User: A tyrosine sits on a strand beside a long helix in Pleckstrin homology-like domain family A member 3, and my minibinder lies across both.

The target sequence is: MNQCKVMNDGYLEKRSNGLLQLWKKKRCVLSDEGLRLYGCKGDSGKEMRFEQMTTLDCVEYKRGLVYFTIVMNDGKEVDFRCQQEGTAWNAEIALALVRFKNRVAVQTGRNRHLSHLGSCGEGDVEL

The starting binder is: QKLSEEQEELLEELVKKNDQKLEDLAKQFLSMNKSIIKMAKEVDESGDEISEEAKKEVYKSAKRAMRLMQKQLFKFNEQLQEDIEEVLQ

How do they fit together?

Expert: All structures and outcomes here are computed, not measured. The binder's two helices meet that tyrosine, target Tyr61, and follow the target's helix from a hydrophobic patch at Ala94, Leu95 and Val98, past Asn102, to the basic Arg110 and Arg112. Each step mutates the parent, the best binder so far.

User: Is L22Y+L80Y an upgrade?

Expert: Yes, a predicted upgrade, and it becomes the parent. In the first helix, binder Leu22 touches target Arg99; tyrosine keeps that contact, reaches Leu95 and hydrogen-bonds to its backbone. In the second, Tyr80 extends the leucine's contact with target Asn102 to Val106. The larger rings plausibly cover more of the target's helix, though neither is tested alone.

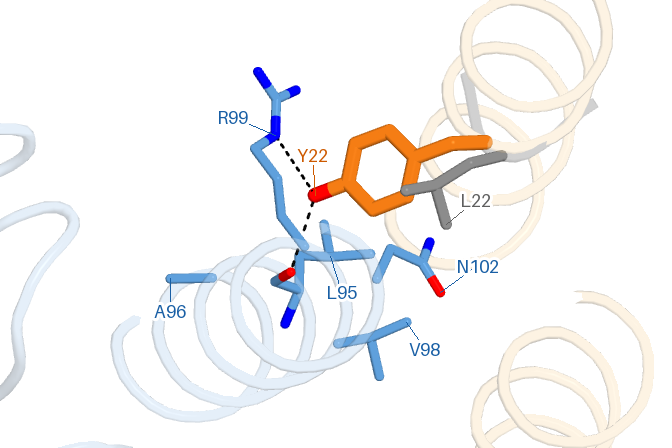
L22Y near target Leu95, Val98 and Arg99, with the old side chain gray, the new one orange and target residues blue. These views use one predicted model apiece and draw its polar contacts as dashes; some don't hold up in repeat predictions, and the text doesn't count them.

User: Is F29D+I37V+A40V predicted to improve on the parent?

Expert: No, it is roughly equal, so the parent stays. Binder Phe29 covers target Ala91, Ala94 and Leu95, while aspartate keeps only Leu95. Shortening binder Ile37 loses target Tyr61, which Val40 picks up. One valine may compensate for the other, but the contacts don't explain why losing the ring costs so little.

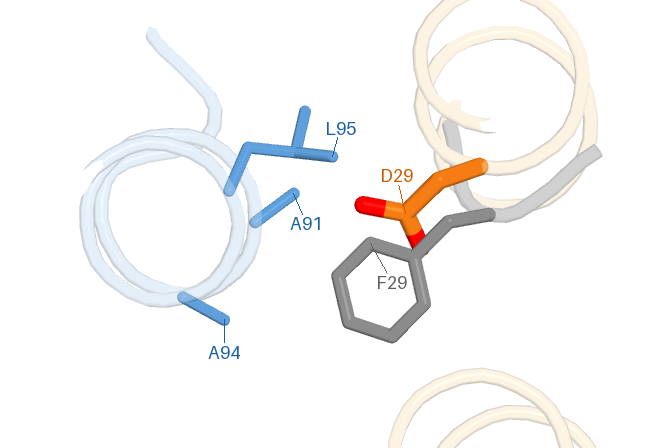
F29D beside target Ala91, Ala94 and Leu95.

User: Is N18D+R67V+L73M likely to hurt the interaction?

Expert: Yes, it likely hurts. Binder Asp18 keeps the asparagine's hydrogen bond to target Asn102, and position 67 has no lasting contact either way. Met73, in the second helix, adds target Val98 to the leucine's Leu95 contact. These contacts don't explain the decline, though methionine's flexibility or the added negative charge could contribute.

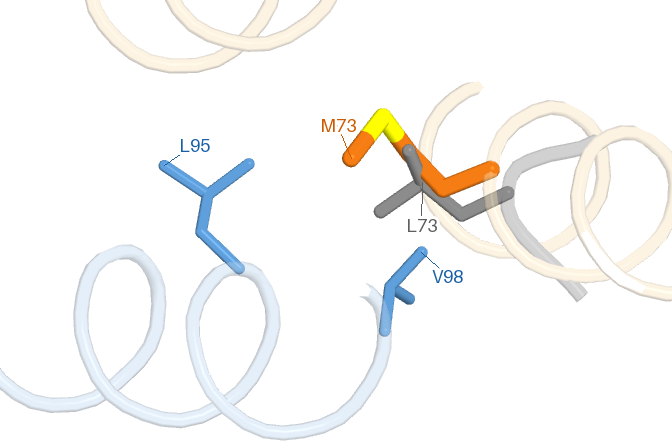
L73M beside target Leu95 and Val98.

User: Would Q7F+Y59Q+F74H be an upgrade?

Expert: No, more of a sidegrade in the predictions. Binder Phe74 lies against target Thr55, Leu97, Val98 and Lys101, and the more polar histidine holds none of them. Gains elsewhere may offset that: binder Phe7 meets target Arg110 and His113, where glutamine only grazes the latter, and binder Gln59 trades tyrosine's contact with target Lys62 for a hydrogen bond to the Tyr61 backbone.

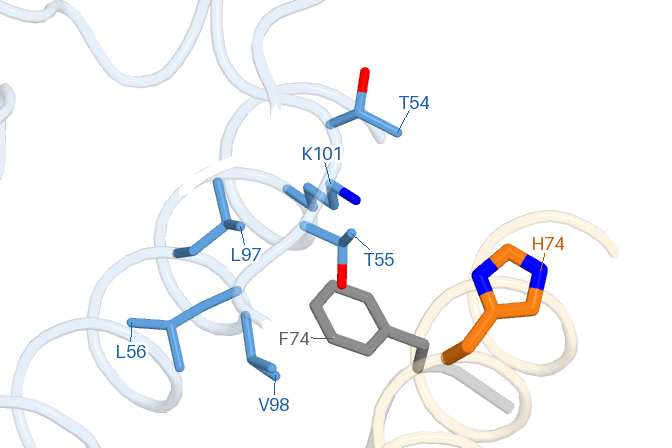
F74H near target Thr55, Leu97, Val98 and Lys101.

User: Does D44G+N77R improve on the parent?

Expert: No, it is a predicted step backward. Gly44 loses the binder aspartate's hydrogen bond to the backbone of target Arg63. Binder Asn77 hydrogen-bonds to target Asn102 and the Lys101 backbone; arginine loses both bonds and merely rests against Lys101. A bulky positive group beside that lysine may fit poorly, and glycine may loosen the binder's first helix.

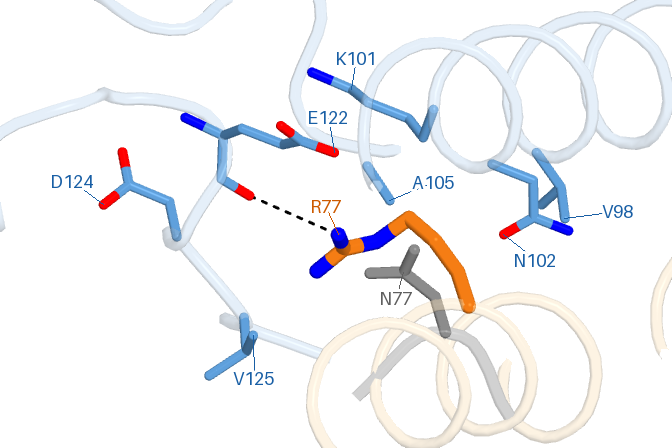
N77R near target Val98, Lys101, Asn102 and Ala105.

User: Should I expect M66V+L73Q+E85W to hurt?

Expert: Yes, it likely hurts badly, and the variant cannot be placed reliably on the target. In the parent, binder Met66 touches target Tyr61, binder Leu73 touches target Leu95, and binder Glu85 forms a salt bridge with target Arg112. Polar glutamine facing a hydrophobic patch is one suspect, but there are no trustworthy new contacts to judge by.

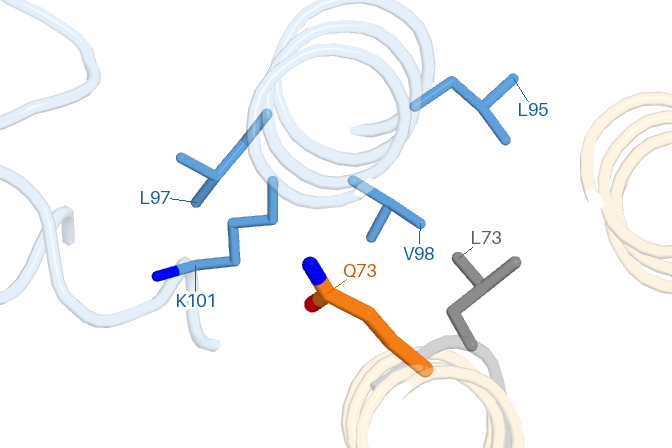
L73Q, with the variant laid onto the parent's pose, near target Leu95, Leu97, Val98 and Lys101.

User: Is A40K+Y80K an upgrade?

Expert: No, a large predicted downgrade. Binder Lys40 reaches target Tyr61, which alanine only skims, but Lys80 nearly gives up the tyrosine's hold on target Asn102 and Val106. Binder Asn77 also exchanges its original hydrogen bonds for one to the target Asn102 backbone. Lysine probably covers Val106 poorly, and more positive charge may not suit this basic surface.

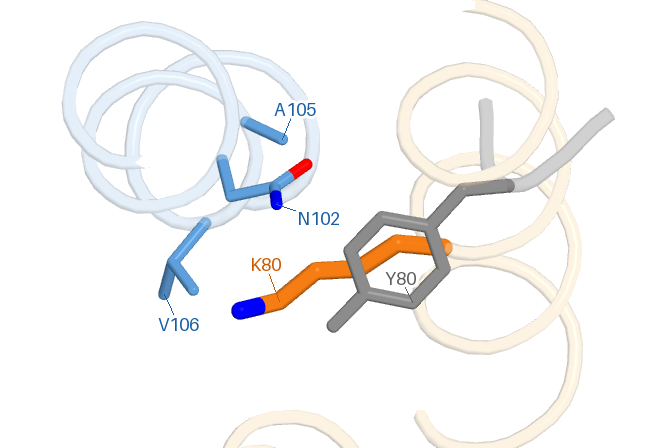
Y80K beside target Asn102, Ala105 and Val106.

User: Is Q7Y+L73M+E85S an improvement on the parent?

Expert: No, it is modelled as a long step backward. Binder Tyr7 gains a hydrogen bond to the backbone of target Gly109 and firmer contact with His113, but binder Ser85 is too short and uncharged to keep the salt bridge to target Arg112. Met73 again touches target Leu95 and Val98. Both methionine variants have now declined, although other mutations accompany it each time.

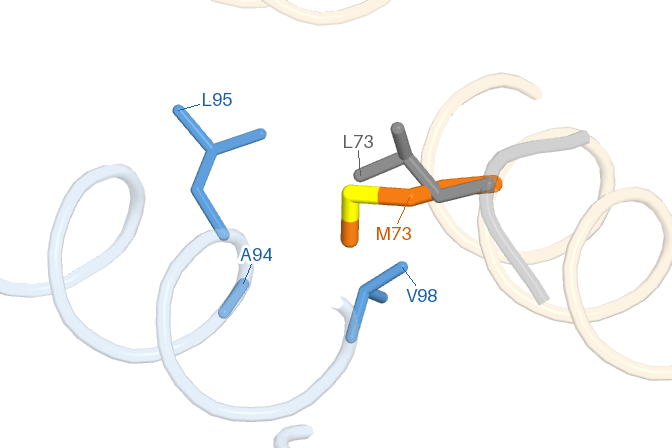
L73M near target Ala94, Leu95 and Val98.

User: Is L30Y+Q70L+N77A likely to hurt?

Expert: No, it should actually help, and it becomes the parent. Binder Leu30 touches only target Leu95, whereas tyrosine also covers Ala91 and Glu92 and hydrogen-bonds to the glutamate. Binder Leu70 swaps glutamine's hydrogen bond to the target Leu56 backbone for hydrophobic contact with Leu56 and Val59. Ala77 sheds asparagine's hydrogen bonds but stays against target Lys101, while binder Phe76 and Gln81 gain target Val98 and Ala105, respectively. Closer nonpolar packing seems to outweigh the lost bonds, with the credit shared.

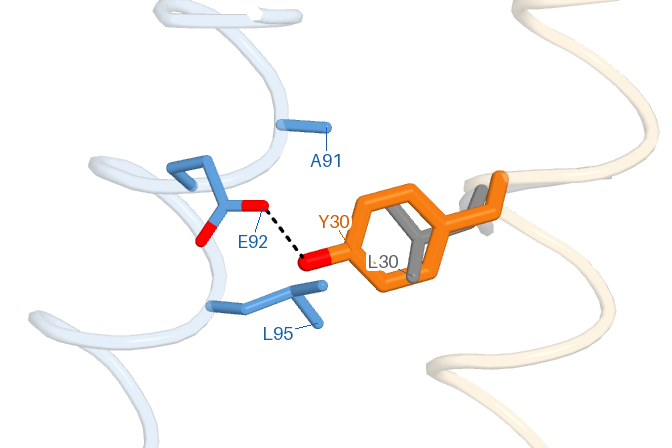
L30Y beside target Ala91, Glu92 and Leu95.

User: Is D44E+E85L an upgrade on this new parent?

Expert: No, a predicted sidegrade. The longer binder Glu44 rests against target Arg63, which aspartate only brushes in this parent. Binder Leu85 replaces the salt bridge to target Arg112 with simple packing. That bridge appears dispensable here, so its loss may not explain the serine variant's decline.

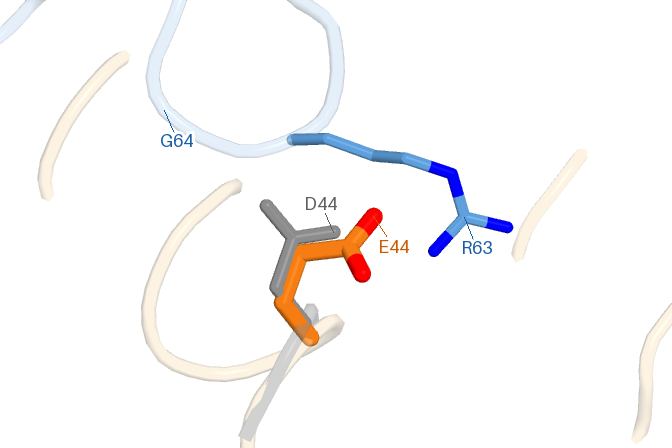
D44E beside target Arg63 and Gly64.

User: Does L11R+L73M improve on the parent?

Expert: No, it is computed to be far worse. Binder Leu11 lightly meets target Val106 and Arg110; arginine puts a like charge beside Arg110, and binder Glu8 loses its salt bridge to that residue. Leu73 in this parent covers target Ala94, Leu95 and Val98, and methionine drops Ala94. Repulsion and a poorer fit could both contribute.

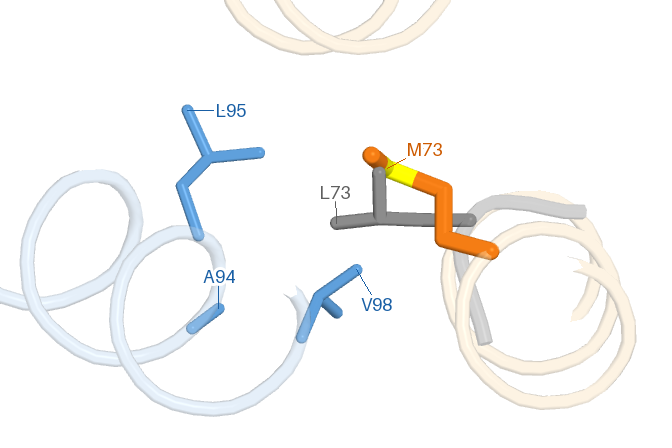
L73M against target Ala94, Leu95 and Val98.

User: Is L3M+A40V+E85L likely to hurt?

Expert: No, the interaction probably stays the same. In the binder's opening loop, Met3 adds target Arg110 to the leucine's His113 contact, while binder Val40 reaches target Tyr61. Binder Leu85 gives up the salt bridge and only skims target Gly109 and Arg112. These edges of the interface seem tolerant.

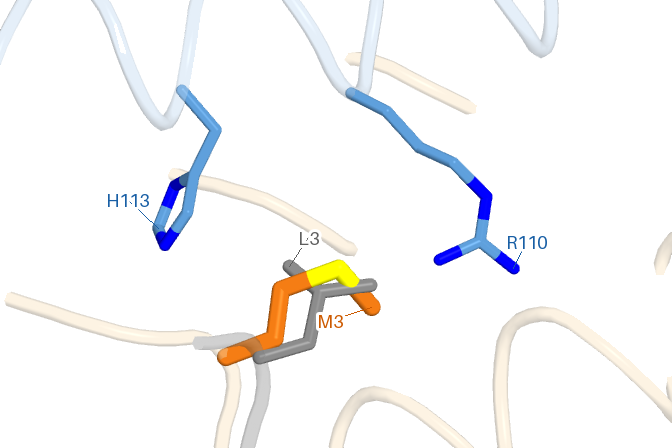
L3M beside target Arg110 and His113.

User: Would K2E+I36F+A40V be an upgrade?

Expert: No, the predictions make it a sidegrade. Binder position 2 hardly reaches target His113 with either charge. Binder Phe36 meets target Tyr61 as isoleucine does, and Val40 joins it. Extra bulk around that already covered tyrosine apparently adds little.

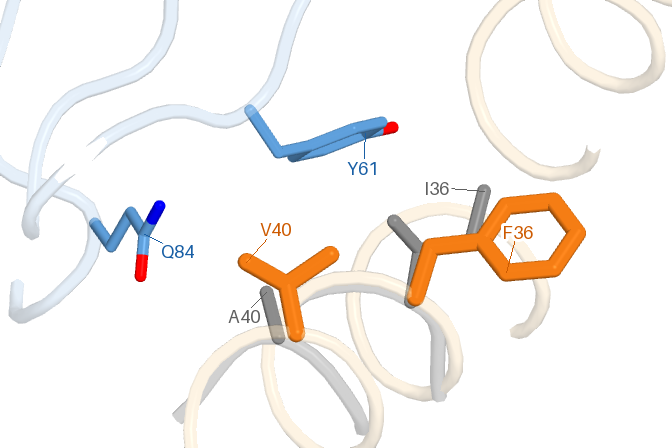
A40V and I36F near target Tyr61 and Gln84.

User: Is N33Q+L68A predicted to beat the parent?

Expert: No, they are roughly equal. Binder Gln33 preserves asparagine's hydrogen bonds to target Tyr61 and Asn90 and adds packing against the tyrosine, so either amide seems to serve. Binder position 68 makes no lasting target contact as leucine or alanine.

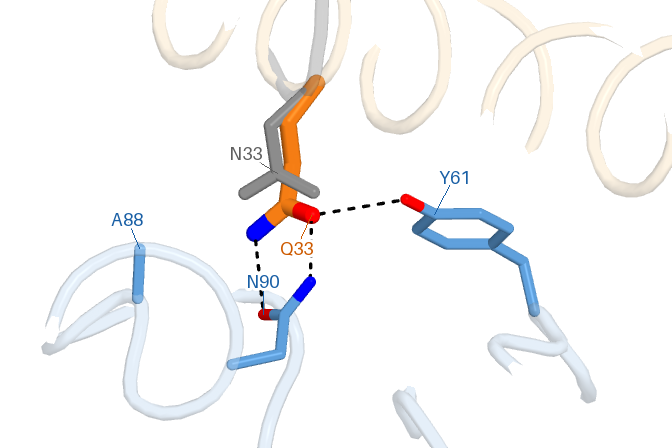
N33Q near target Tyr61, Ala88 and Asn90.

User: Would L70I+L73E+F76G hurt the interaction?

Expert: Yes, it likely hurts a great deal. Binder Ile70 keeps target Leu56 but loses Val59. Glu73 pulls away from the target's Ala94, Leu95 and Val98 patch, and Gly76 gives up phenylalanine's contact with Val98. A charge facing nonpolar side chains is probably costly, and glycine may also destabilize the binder's second helix.

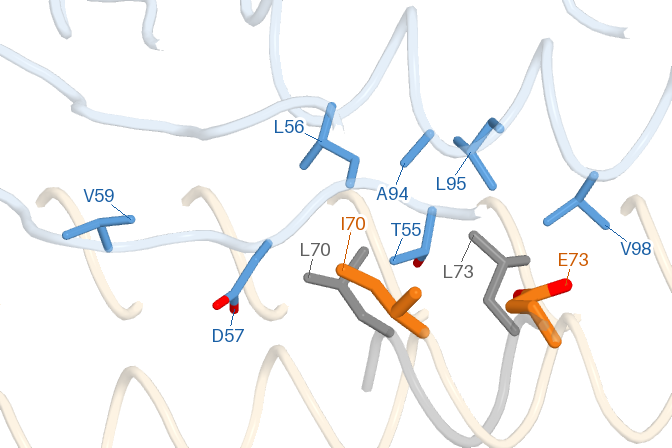
L70I and L73E near target Leu56, Val59, Ala94, Leu95 and Val98.

User: Is Y22E+I36A+I37Q an upgrade?

Expert: No, it is modelled as a sidegrade. Binder Glu22 loses the tyrosine's contacts with target Leu95 and Val98 but forms a salt bridge with Arg99, which may compensate. Binder Ala36 still touches target Tyr61, and Gln37 still touches target Tyr61 and Gln84, so neither isoleucine looks essential.

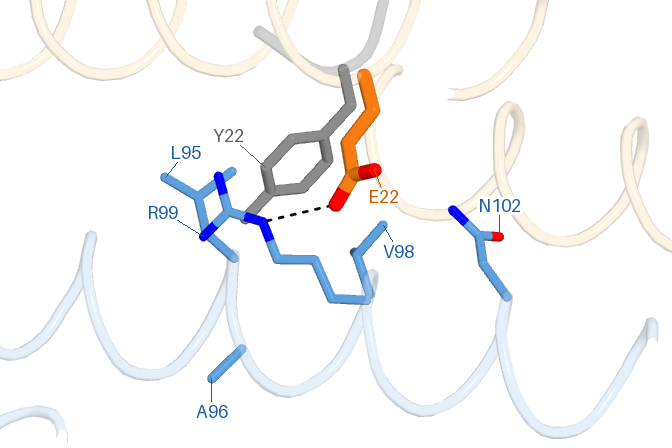
Y22E near target Leu95, Val98 and Arg99.

User: Does F29L+F74N+F76Q improve on the parent?

Expert: No, it is predicted to be about equal. Binder Leu29 keeps target Ala91 and Leu95 but loses Ala94. Asn74 exchanges the ring's broad packing for a hydrogen bond to target Thr55, and Gln76 only grazes target Val98 and Asn102. Binder Tyr22 gains a hydrogen bond to target Arg99, but the contacts don't fully explain why so much lost packing is tolerated.

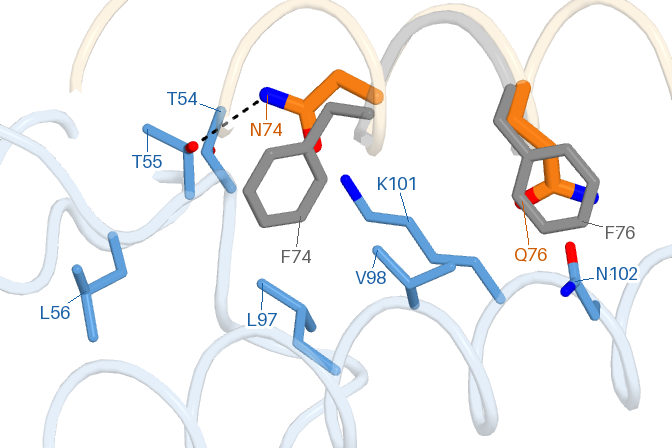
F74N and F76Q near target Thr55, Leu97, Val98, Lys101 and Asn102.

User: Is E8D+I37V+L73K likely to hurt?

Expert: Yes, it likely hurts severely. The shorter binder Asp8 loses glutamate's salt bridge to target Arg110, and Val37 loses target Tyr61. Lys73 keeps only Leu95 of the target's hydrophobic patch, and binder Phe76 comes off Val98. Since I37V also appears in a neutral step, the charge at 73 and the lost bridge are likelier causes.

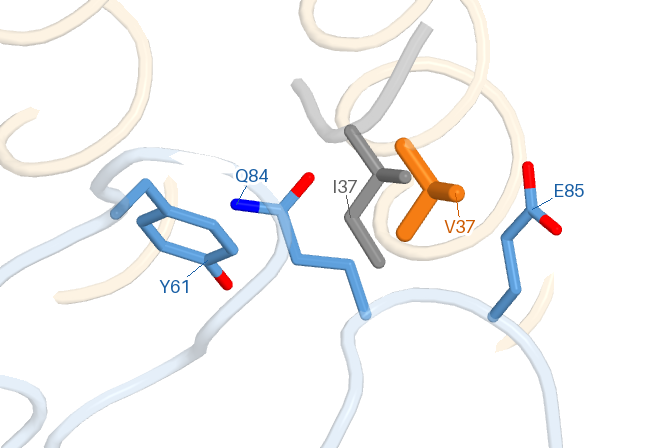
I37V near target Tyr61, Gln84 and Glu85.

User: Is Q1S+A54E+Y80F an upgrade?

Expert: No, a predicted sidegrade. Binder Ser1 hydrogen-bonds to target Arg110, where glutamine only brushes the helix farther along, and binder position 54 stays clear of the target. Phe80 retains target Asn102 and Val106 and adds Ala105, suggesting that the ring matters more than the tyrosine's hydroxyl.

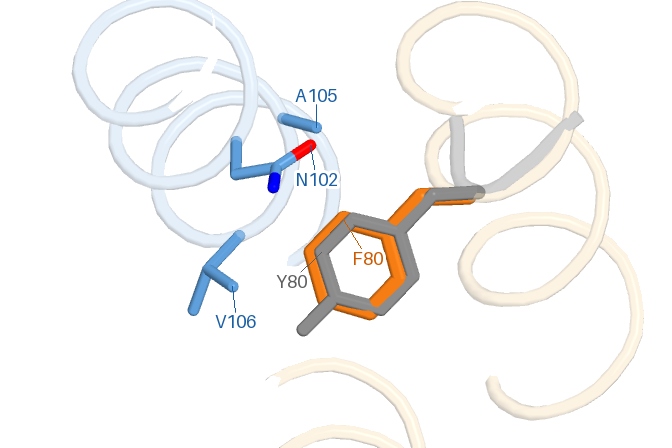
Y80F beside target Asn102, Ala105 and Val106.

User: Which design is best overall?

Expert: The one carrying L22Y+L80Y and L30Y+Q70L+N77A. It is predicted to be far better than the start, with a confidently modelled interface.

Its sequence is: QKLSEEQEELLEELVKKNDQKYEDLAKQFYSMNKSIIKMAKEVDESGDEISEEAKKEVYKSAKRAMRLMLKQLFKFAEQYQEDIEEVLQ

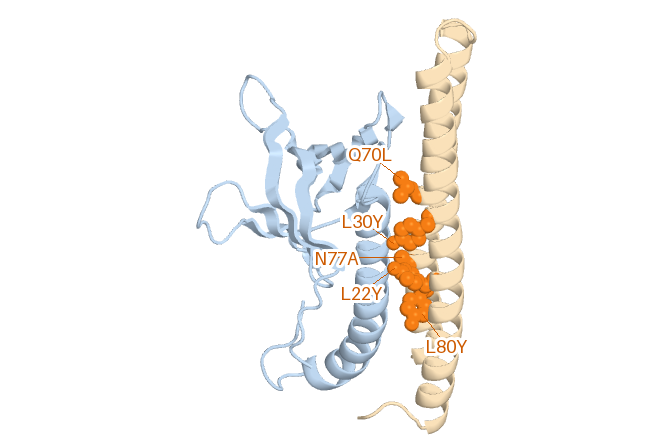
The final complex, with the target pale blue, the binder pale orange and side chains that differ from the start as orange spheres.

User: What does this target want from a binder?

Expert: The predictions favor nonpolar coverage of its long helix. Binder Leu73, against target Ala94, Leu95 and Val98, is the residue to keep: every variant replacing it fares worse, even with methionine, though it is never changed alone.

Around it, they favor tyrosine at binder position 30, facing target Ala91, Glu92 and Leu95; an aromatic ring at 80, over target Asn102 and Val106; leucine at 70, against target Leu56 and Val59; and a small alanine at 77, beside target Lys101. Binder position 22 takes tyrosine, or glutamate paired with target Arg99. An amide at binder position 33 bonds to target Tyr61 and Asn90, and binder Glu8 pairs with target Arg110.

The binder's opening loop and phenylalanines tolerate substitution, and added bulk around target Tyr61 brings no predicted gain. The predictions argue against polar or charged side chains at binder position 73, new positive charges along the target's basic helix, as at binder positions 11, 77 and 80, and probably glycine in the binder's helices.